Designing a minibinder against a RusA endodeoxyribonuclease

The target is a RusA family crossover junction endodeoxyribonuclease from Bacteroidales, a kind of enzyme that cuts four-way DNA junctions. The site is a helix and its neighboring loops, approached by a 71-residue minibinder with two helices.

Target sequence: MINFILNKRPLSYNSADPAKKKRYKAELVSSCQRKYKRKLKPYTSEHLYGLVYYFFRENLSLDADNLSKPVWDSLNGVLYGDDSQIITRSIIAIDLNQYDVNLIDFSGLDGETIVDIVNSVFTEKHTLYIECGLVNNNMWIFNLEENANRL

Starting binder: SKKEYEKQIEKTKGAKEKLQKRLKEVRKLKKENPGSKRLKELEAEEKKVEAKIKAANLAFRILRRKKARAQ

The predicted pose of the binder on its target:
């Protein structure tokens, strides 16, 4: 599994500005490479999931669907050969002015990532948490309203 | 591992102690009648340091719980 944090307002899919797309890609790739350095080993042909959490403290009107694609387009050729390998994609946008950060369960993360994400969500207006890994069949659940706690 | 959580707890404790010392210093400087621009800078720093202390407290709570369950 590969995960990292970027303190930046995400690019929307509706953005047509090629210069913004190029800068966004550079920042995503740089943030990932800073964490993993020369240890970053891209996936080759495996089926993958992609997970993005966007935490923010700003009065924004946003469409979460428009935030996911630019992340995975930017990491194409860096984390995987083809973004069609990502067969499960999740995007979660959380307004920290409306949702109490203390109710979010970070306990699934390693200790260093817990410290990093908790520090970021308390001090930054924008936190992107990005995770990519091998698909697990248990990720495919229905009736999330009732069954989310069973994970 | 249990040792990994202990390592992160100790790092966070050290960072929190430095932040608490800085917070006391900022609050002392605010009381010394700084100019308007300097006062705004000190208020911004105070808020940032307070936020980092809150983050450290939450991190402690999570890491201690994970350490206890790591047996």
């Amino acid at each position: 599994m590969i995960n990292f944090i970027l303190n930046k307002r995400p690019l929307s899919y509706n953005s047509a500005d090629p210069a913004k797309k190029k800068r966004y890609k550079a920042e995503l790739v740089s943030s990932c490479q800073r964490k993993y350095k020369r240890k970053l080993k891209p996936y080759t042909s495996e089926h993958l999931y992609g997970l993005v959490y966007y935490f923010f403290r700003e009065n924004l009107s946003l469409d979460a669907d428009n935030l996911s694609k630019p992340v995975w387009d930017s990491l194409n050729g860096v984390l995987y050969g083809d973004d069609s390998q990502i067969i499960t994609r999740s995007i979660i946008a959380i307004d920290l002015n409306q949702y109490d950060v203390n109710l979010i369960d970070f306990s699934g993360l390693d200790g260093e990532t817990i410290v990093d994400i908790v520090n970021s969500v308390f001090t930054e207006k924008h936190t992107l948490y990005i995770e990519c890994g091998l698909v697990n069949n248990n990720m495919w659940i229905f009736n999330l309203e009732e069954n989310a706690n069973r994970l | 591992s249990k040792k990994e959580y202990e390592k992160q707890i100790e790092k966070t404790k050290g960072a929190k102690e430095k932040l608490q010392k800085r917070l006391k210093e900022v609050r002392k400087l605010k009381k010394e009648n700084p100019g308007s621009k300097r006062l705004k800078e000190l208020e911004a720093e105070e808020k940032k340091v307070e936020a980092k202390i809150k983050a450290a407290n939450l991190a402690f709570r999570i890491l201690r719980r994970k350490k206890a369950r790591a047996q």

Residues numbered above 100 are the target's, and all others named here are the binder's. Initially, the binder's first helix touches the target near Gly111 and Glu112, while its second runs from Thr123 and Phe122 to the loop holding Ser107.

All structures and binding changes here are computed predictions, not measurements. Each round mutates the template, the best design so far, and is compared with it.

Q: Are Q8H, A55T, A56T and I62T together harmful or helpful?

A: Harmful, the prediction suggests, so the template stays. Gln8 originally touches the target's Gly111 and Glu112, Ala55 sits against Val118, Asn119 and Phe122, and Ile62 meets Phe106, Ser107 and Ile114. Ala56 has no steady partner. The variant cannot be placed reliably. Threonine may crowd position 55 or be too polar at 62, but no single mutation can be blamed.

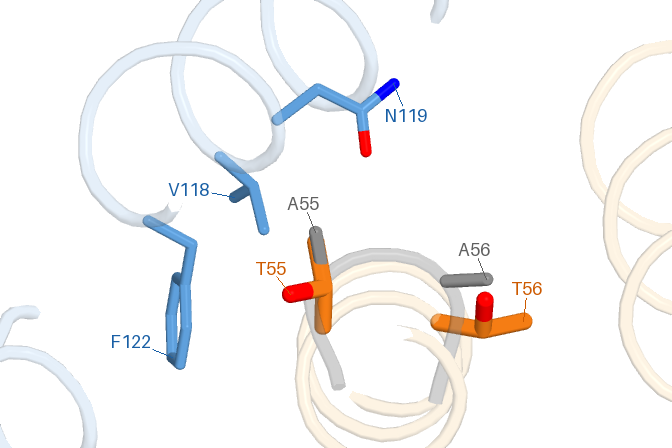
A55T and A56T near target Val118, Asn119 and Phe122, with old side chains gray, new ones orange and target residues blue. Throughout, dashed lines are the polar contacts of just the one model drawn; the discussion ignores those that don't recur across predictions.

Q: Verdict on Q8Y with K52A?

A: Neutral in the prediction, and neither is kept. Tyr8 retains the contacts with target Gly111 and Glu112 and also reaches Val115. Ala52 only grazes Asn119 and Thr123, whereas lysine rested on Thr123, and Ala55 loses Asn119. The changes may offset each other, or each may matter little.

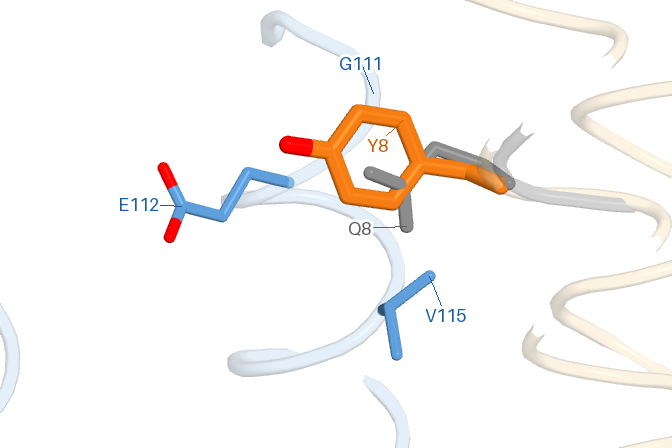
Q8Y beside target Gly111, Glu112 and Val115.

Q: Is this a worse binder than the template after A56Y and L58F?

A: No, it is predicted to bind about the same, and the template stays. Tyr56 finds target Val115, while Phe58 adds Asn102 and Phe106 to leucine's partners, Val118 and Phe122. The second helix apparently has room for both rings, but the extra contact brings no evident gain.

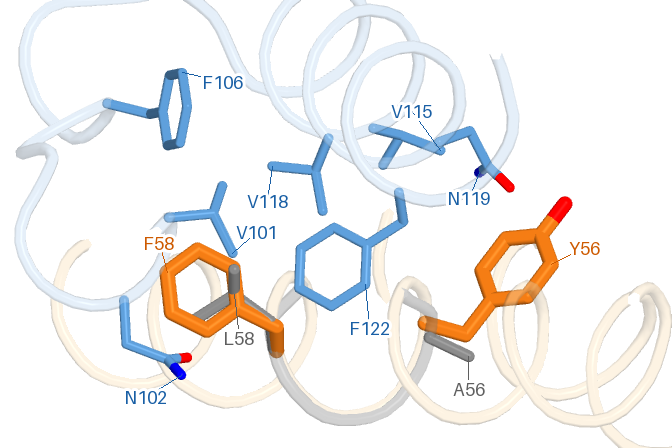
L58F and A56Y with target Asn102, Phe106, Val115, Val118 and Phe122.

Q: Before I order L58I, does it hurt binding?

A: Yes, predicted binding suffers, so it is dropped. Leu58 lies against target Val118 and Phe122, but with isoleucine no dependable binding arrangement emerges. The two are equally large and hydrophobic, which points to shape: isoleucine branches close to the backbone and may fit this surface poorly.

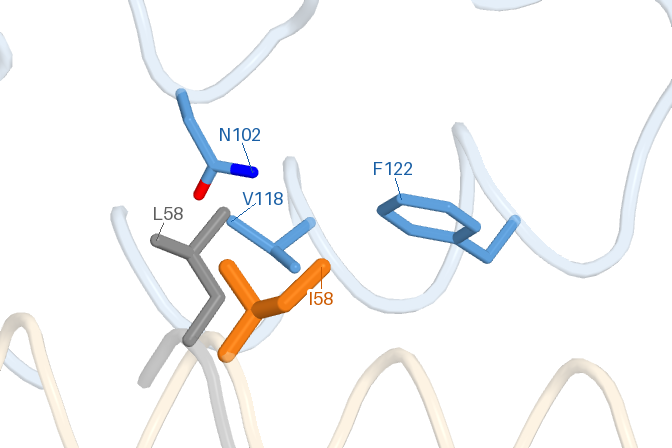
L58I near target Asn102, Val118 and Phe122.

Q: Is Q8Y with A59I harmful or helpful?

A: Very helpful, by prediction, and this becomes the template. Tyr8 again extends to target Val115. Ala59 scarcely reached Val115 and Val118, whereas Ile59 nestles against both, though Tyr5 and Leu63 lose Gly111. Covering two valines with a larger hydrophobic side chain plausibly explains the gain. Q8Y brought no improvement alongside K52A, which hints at Ile59, but the two may cooperate.

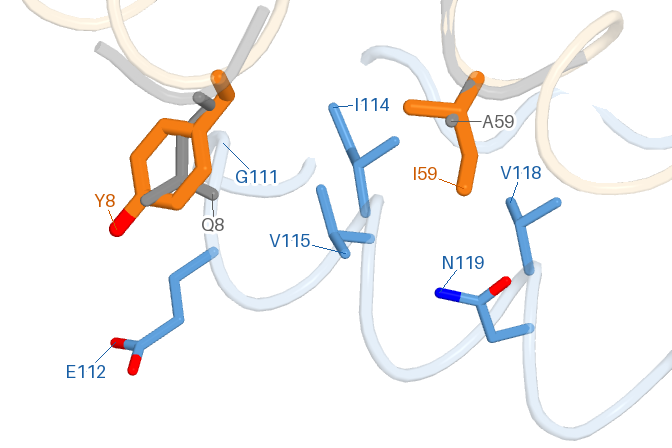
Q8Y and A59I with target Gly111, Glu112, Val115 and Val118.

Q: Verdict on K3A, L29M, K54R and L58M?

A: Beneficial in the prediction, and all four enter the template. Positions 3 and 29, in the first helix, have no steady target contact before or after. Arg54 rests on target Phe122 as lysine did. Met58 keeps Val118 and Phe122 and adds Asn102 and Phe106, while Ile62 loses Phe106. Flexible methionine may suit this largely hydrophobic patch, although its contribution is not isolated.

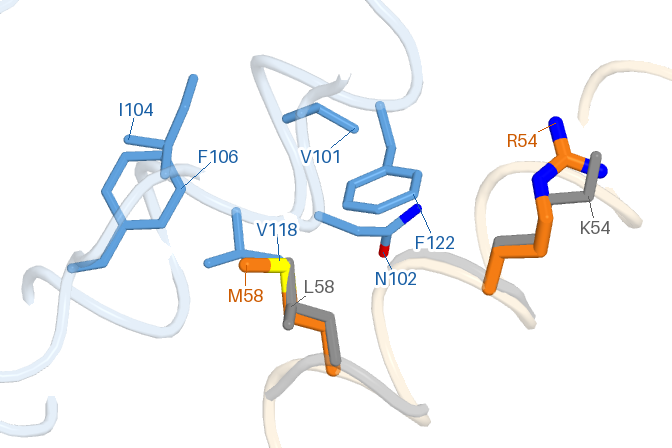
L58M and K54R with target Asn102, Phe106, Val118 and Phe122.

Q: Is the binder worse after A51G?

A: Yes, it is predicted to bind worse, so Ala51 stays. Both residues merely brush target Phe122 and Thr123, so contacts do not explain the loss. Glycine's flexibility may destabilize the second helix.

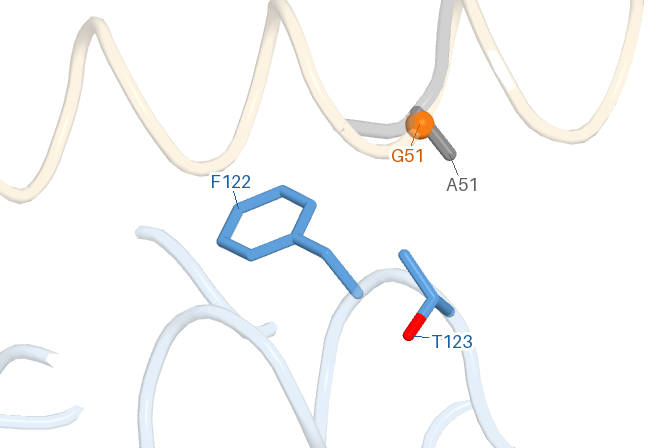
A51G near target Phe122 and Thr123.

Q: Before I order Y8F, R54K, M58L and I59L together, do they hurt binding?

A: Yes, binding is expected to suffer, and the template stands. Phe8 and Lys54 keep their predecessors' partners. Leu58 loses target Phe106, which Ile62 picks up, and Leu59 adds Ile114, which Leu63 gives up. Arg61 gains a hydrogen bond to the backbone of Asn102. The rearranged packing may be less snug, but the cause cannot be singled out.

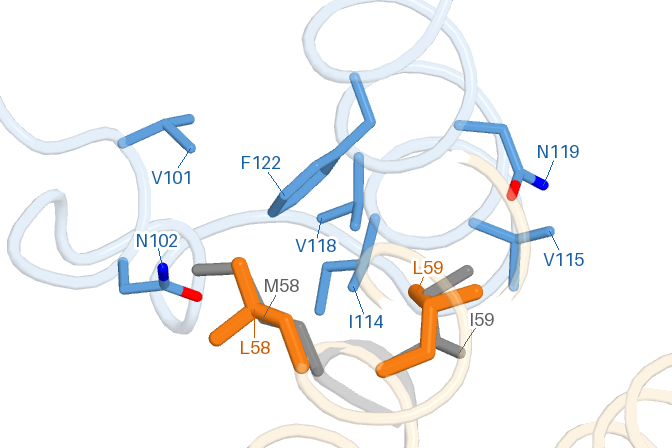
M58L and I59L with target Asn102, Ile114, Val115, Val118 and Phe122.

Q: Are Y8R, A55Q, M58L and I59Y harmful or helpful?

A: Very harmful, the prediction says, and none is kept. The variant has no reliable placement. All four positions previously pressed on the target helix between Gly111 and Phe122. Glutamine at 55 and tyrosine at 59 may be too bulky, and arginine at 8 may be a poor substitute for a ring beside Val115.

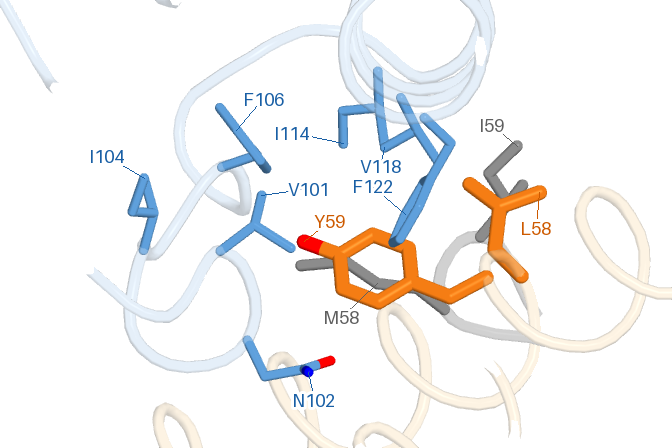
M58L and I59Y with target Phe106, Ile114, Val118 and Phe122.

Q: Verdict on A55E with R61K?

A: Strongly detrimental in the prediction, so the template stays. Again the binder cannot be placed with confidence. Arg61 only skimmed target Asn102, and lysine preserves its charge. The likelier cause is glutamate, which puts bulk and charge where Ala55 fitted against Val118, Asn119 and Phe122.

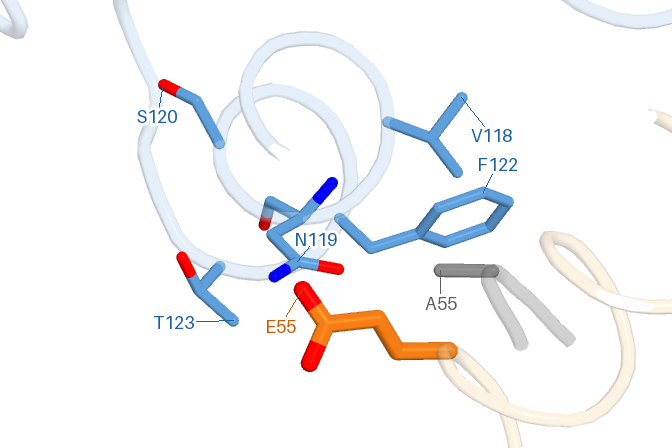
A55E near target Val118, Asn119, Phe122 and Thr123.

Q: Is the binder worse after L19N?

A: No, it is predicted to bind better, and Asn19 joins the template. Neither residue at this first-helix position contacts the target steadily, and elsewhere Lys52 eases off target Thr123. The contacts leave the gain unexplained, though an indirect effect on the binder's helices is possible.

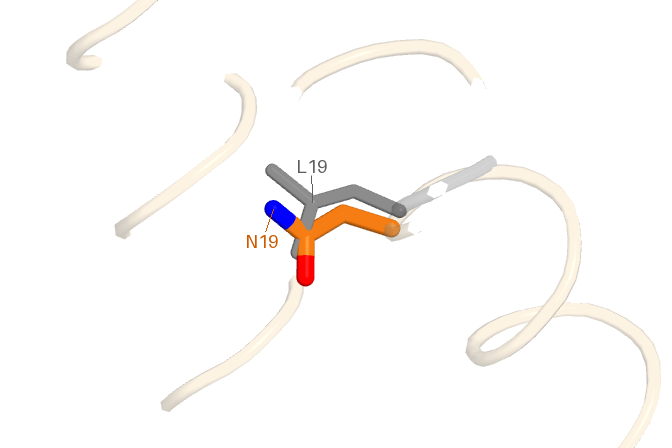
L19N, with no target residue close enough to be drawn.

Q: Before I order A55M, does it hurt binding?

A: Yes, predicted binding suffers badly, so Ala55 stays. Its fit against target Val118, Asn119 and Phe122 gives way to no trustworthy arrangement. Methionine is uncharged and favors helices, so size is the likely problem. Crowding would also fit the earlier variants with threonine, glutamine and glutamate here.

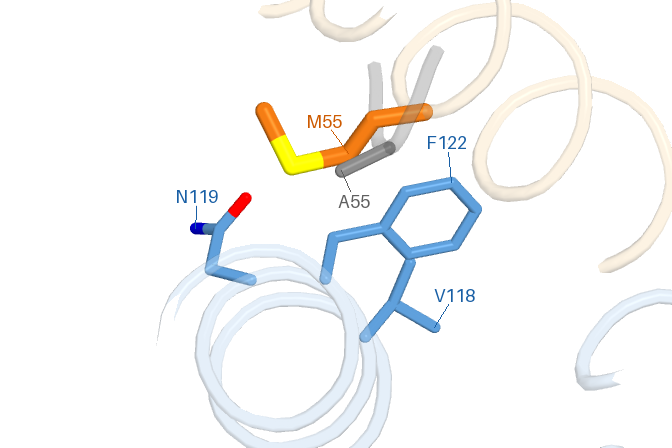
A55M beside target Val118, Asn119 and Phe122.

Q: Are A51L, M58I, R61S and I62Y harmful or helpful?

A: Very harmful, by prediction, and all are discarded. Leu51 remains peripheral and Ser61 has no steady partner. Ile58 loses target Asn102 and Phe106. Tyr62 keeps Ser107 and Ile114, adds Phe106, and hydrogen-bonds to the backbone of Ile104 and Phe106. Elsewhere, Tyr5 and Leu63 regain Gly111 and Lys66 settles on Ser107, but Ala55 loses Asn119 and Leu63 loses Ile114. Isoleucine at 58 is a suspect given its earlier result, and the new hydrogen bonds do not rescue the combination.

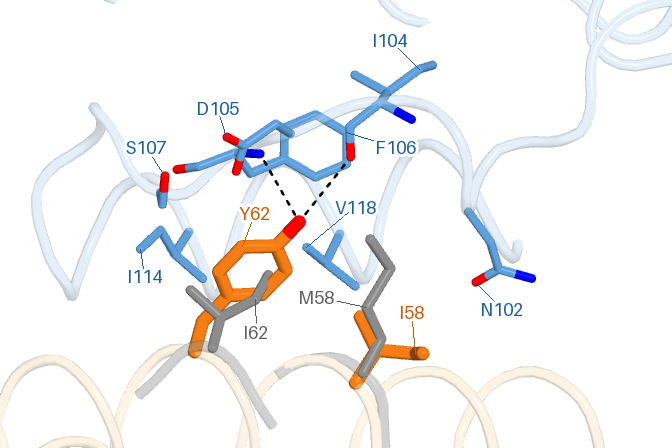
I62Y and M58I with target Ile104, Phe106, Ser107, Ile114 and Val118.

Q: Verdict on E43I?

A: Neutral in the prediction, so it is not adopted. This second-helix position has no steady target contact with either side chain. Binder Glu4 comes near the similarly charged target Asp110, without evident cost.

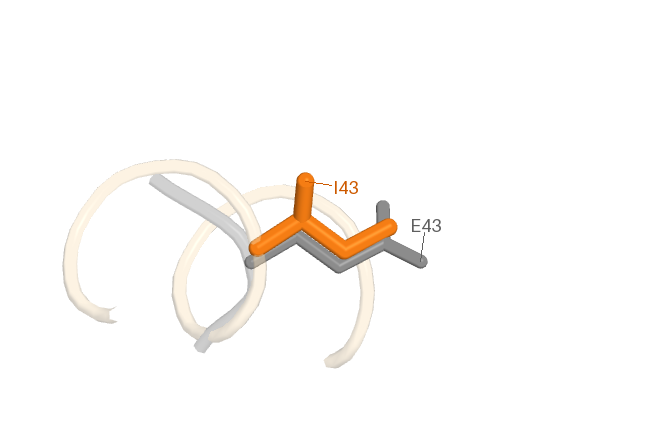
E43I, with no target residue close enough to be drawn.

Q: Is the binder worse after K52A?

A: No, predicted binding is about the same, and the template stays. Lys52 by now hardly reaches target Thr123, and alanine just brushes Asn119 and Thr123. The long, charged side chain seems dispensable at this edge.

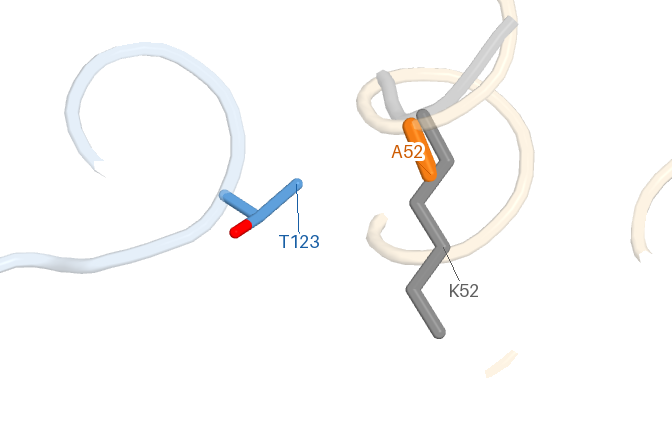
K52A near target Thr123.

Q: Before I order Y8F with I62S, does the pair hurt binding?

A: Yes, binding is expected to suffer, so neither is kept. Phe8 preserves tyrosine's contacts, while Ser62 keeps target Ile114 but loses Ser107. Lys66 loses both Ile114 and its hydrogen bond to the Ser107 backbone, and Ala55 loses Asn119. Arg65 gains a salt bridge to Asp105 and touches Ser107, apparently too little compensation. Small, polar serine may support the loop less well than isoleucine.

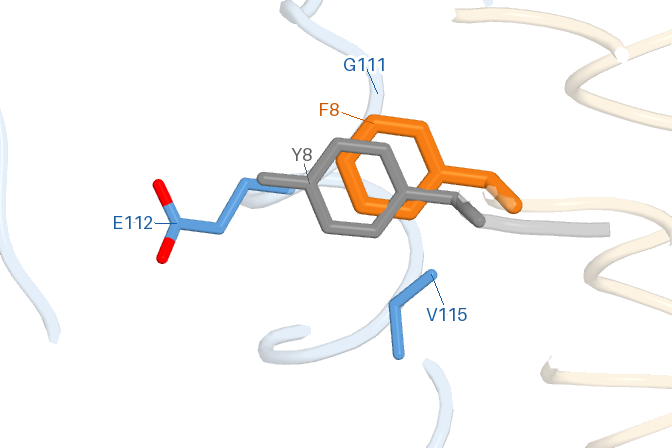
Y8F beside target Gly111, Glu112 and Val115.

Q: Is Y8F alone harmful or helpful?

A: Neither, the prediction suggests, and Tyr8 stays. Both rings cover target Gly111, Glu112 and Val115, so the hydroxyl appears unnecessary. This points to I62S as the source of the previous round's loss.

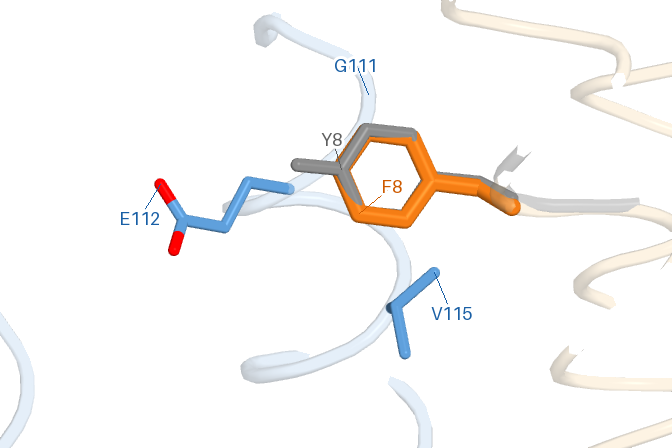
Y8F on its own, with target Gly111, Glu112 and Val115.

Q: Verdict on K48A with A55K?

A: Strongly detrimental in the prediction, leaving the template unchanged. No reliable complex emerges. Lys48 made only glancing contact with target Thr123 and Glu124, so the likelier cause is lysine crowding Ala55's place against Val118, Asn119 and Phe122.

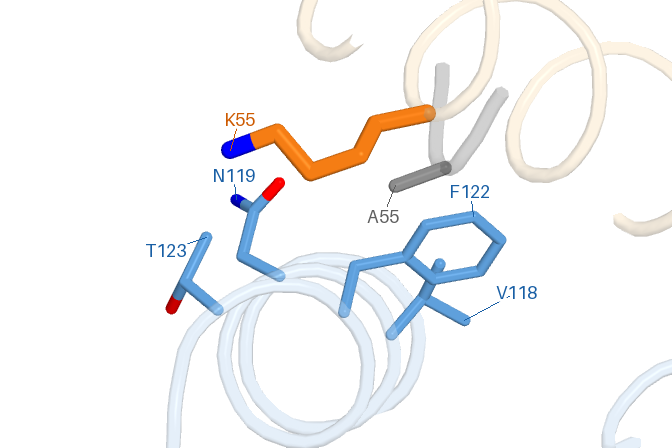
A55K near target Val118, Asn119, Phe122 and Thr123.

The best design carries K3A, Q8Y, L19N, L29M, K54R, L58M and A59I. It is predicted to bind far better than the start, with a confidently modelled interface.

Final binder: SKAEYEKYIEKTKGAKEKNQKRLKEVRKMKKENPGSKRLKELEAEEKKVEAKIRAANMIFRILRRKKARAQ

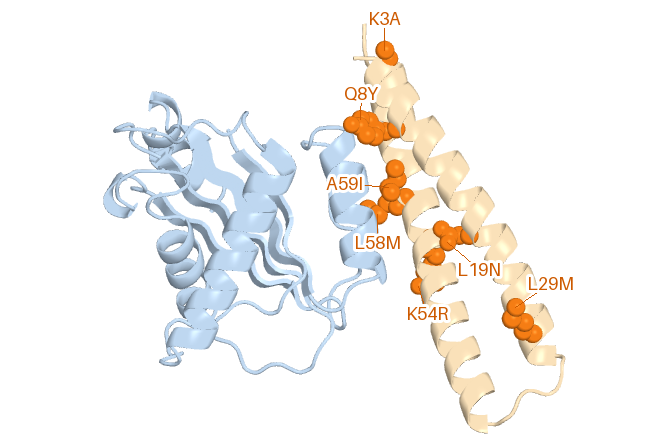
The final complex, with the target pale blue, the binder pale orange and side chains that differ from the start as orange spheres.

The predictions favor a binder that fits closely over the target's Ile114, Val115, Val118 and Phe122. The largest gain pairs isoleucine at binder position 59, on the two valines, with tyrosine at 8, where phenylalanine later serves about as well. Position 55 favors alanine. Methionine at 58 spans Asn102, Phe106, Val118 and Phe122, with Arg54 also on Phe122, though these two arrived in a group. At the other end, Ile62, Leu63 and Lys66 cover Ile114, and Lys66 hydrogen-bonds to the Ser107 backbone. Asn19 is favored for reasons the contacts do not reveal.

The predictions argue against larger residues at 55, isoleucine at 58, glycine at 51 and probably serine at 62. Added rings, hydrogen bonds or salt bridges do not ensure better predicted binding, and a close hydrophobic fit appears to matter more.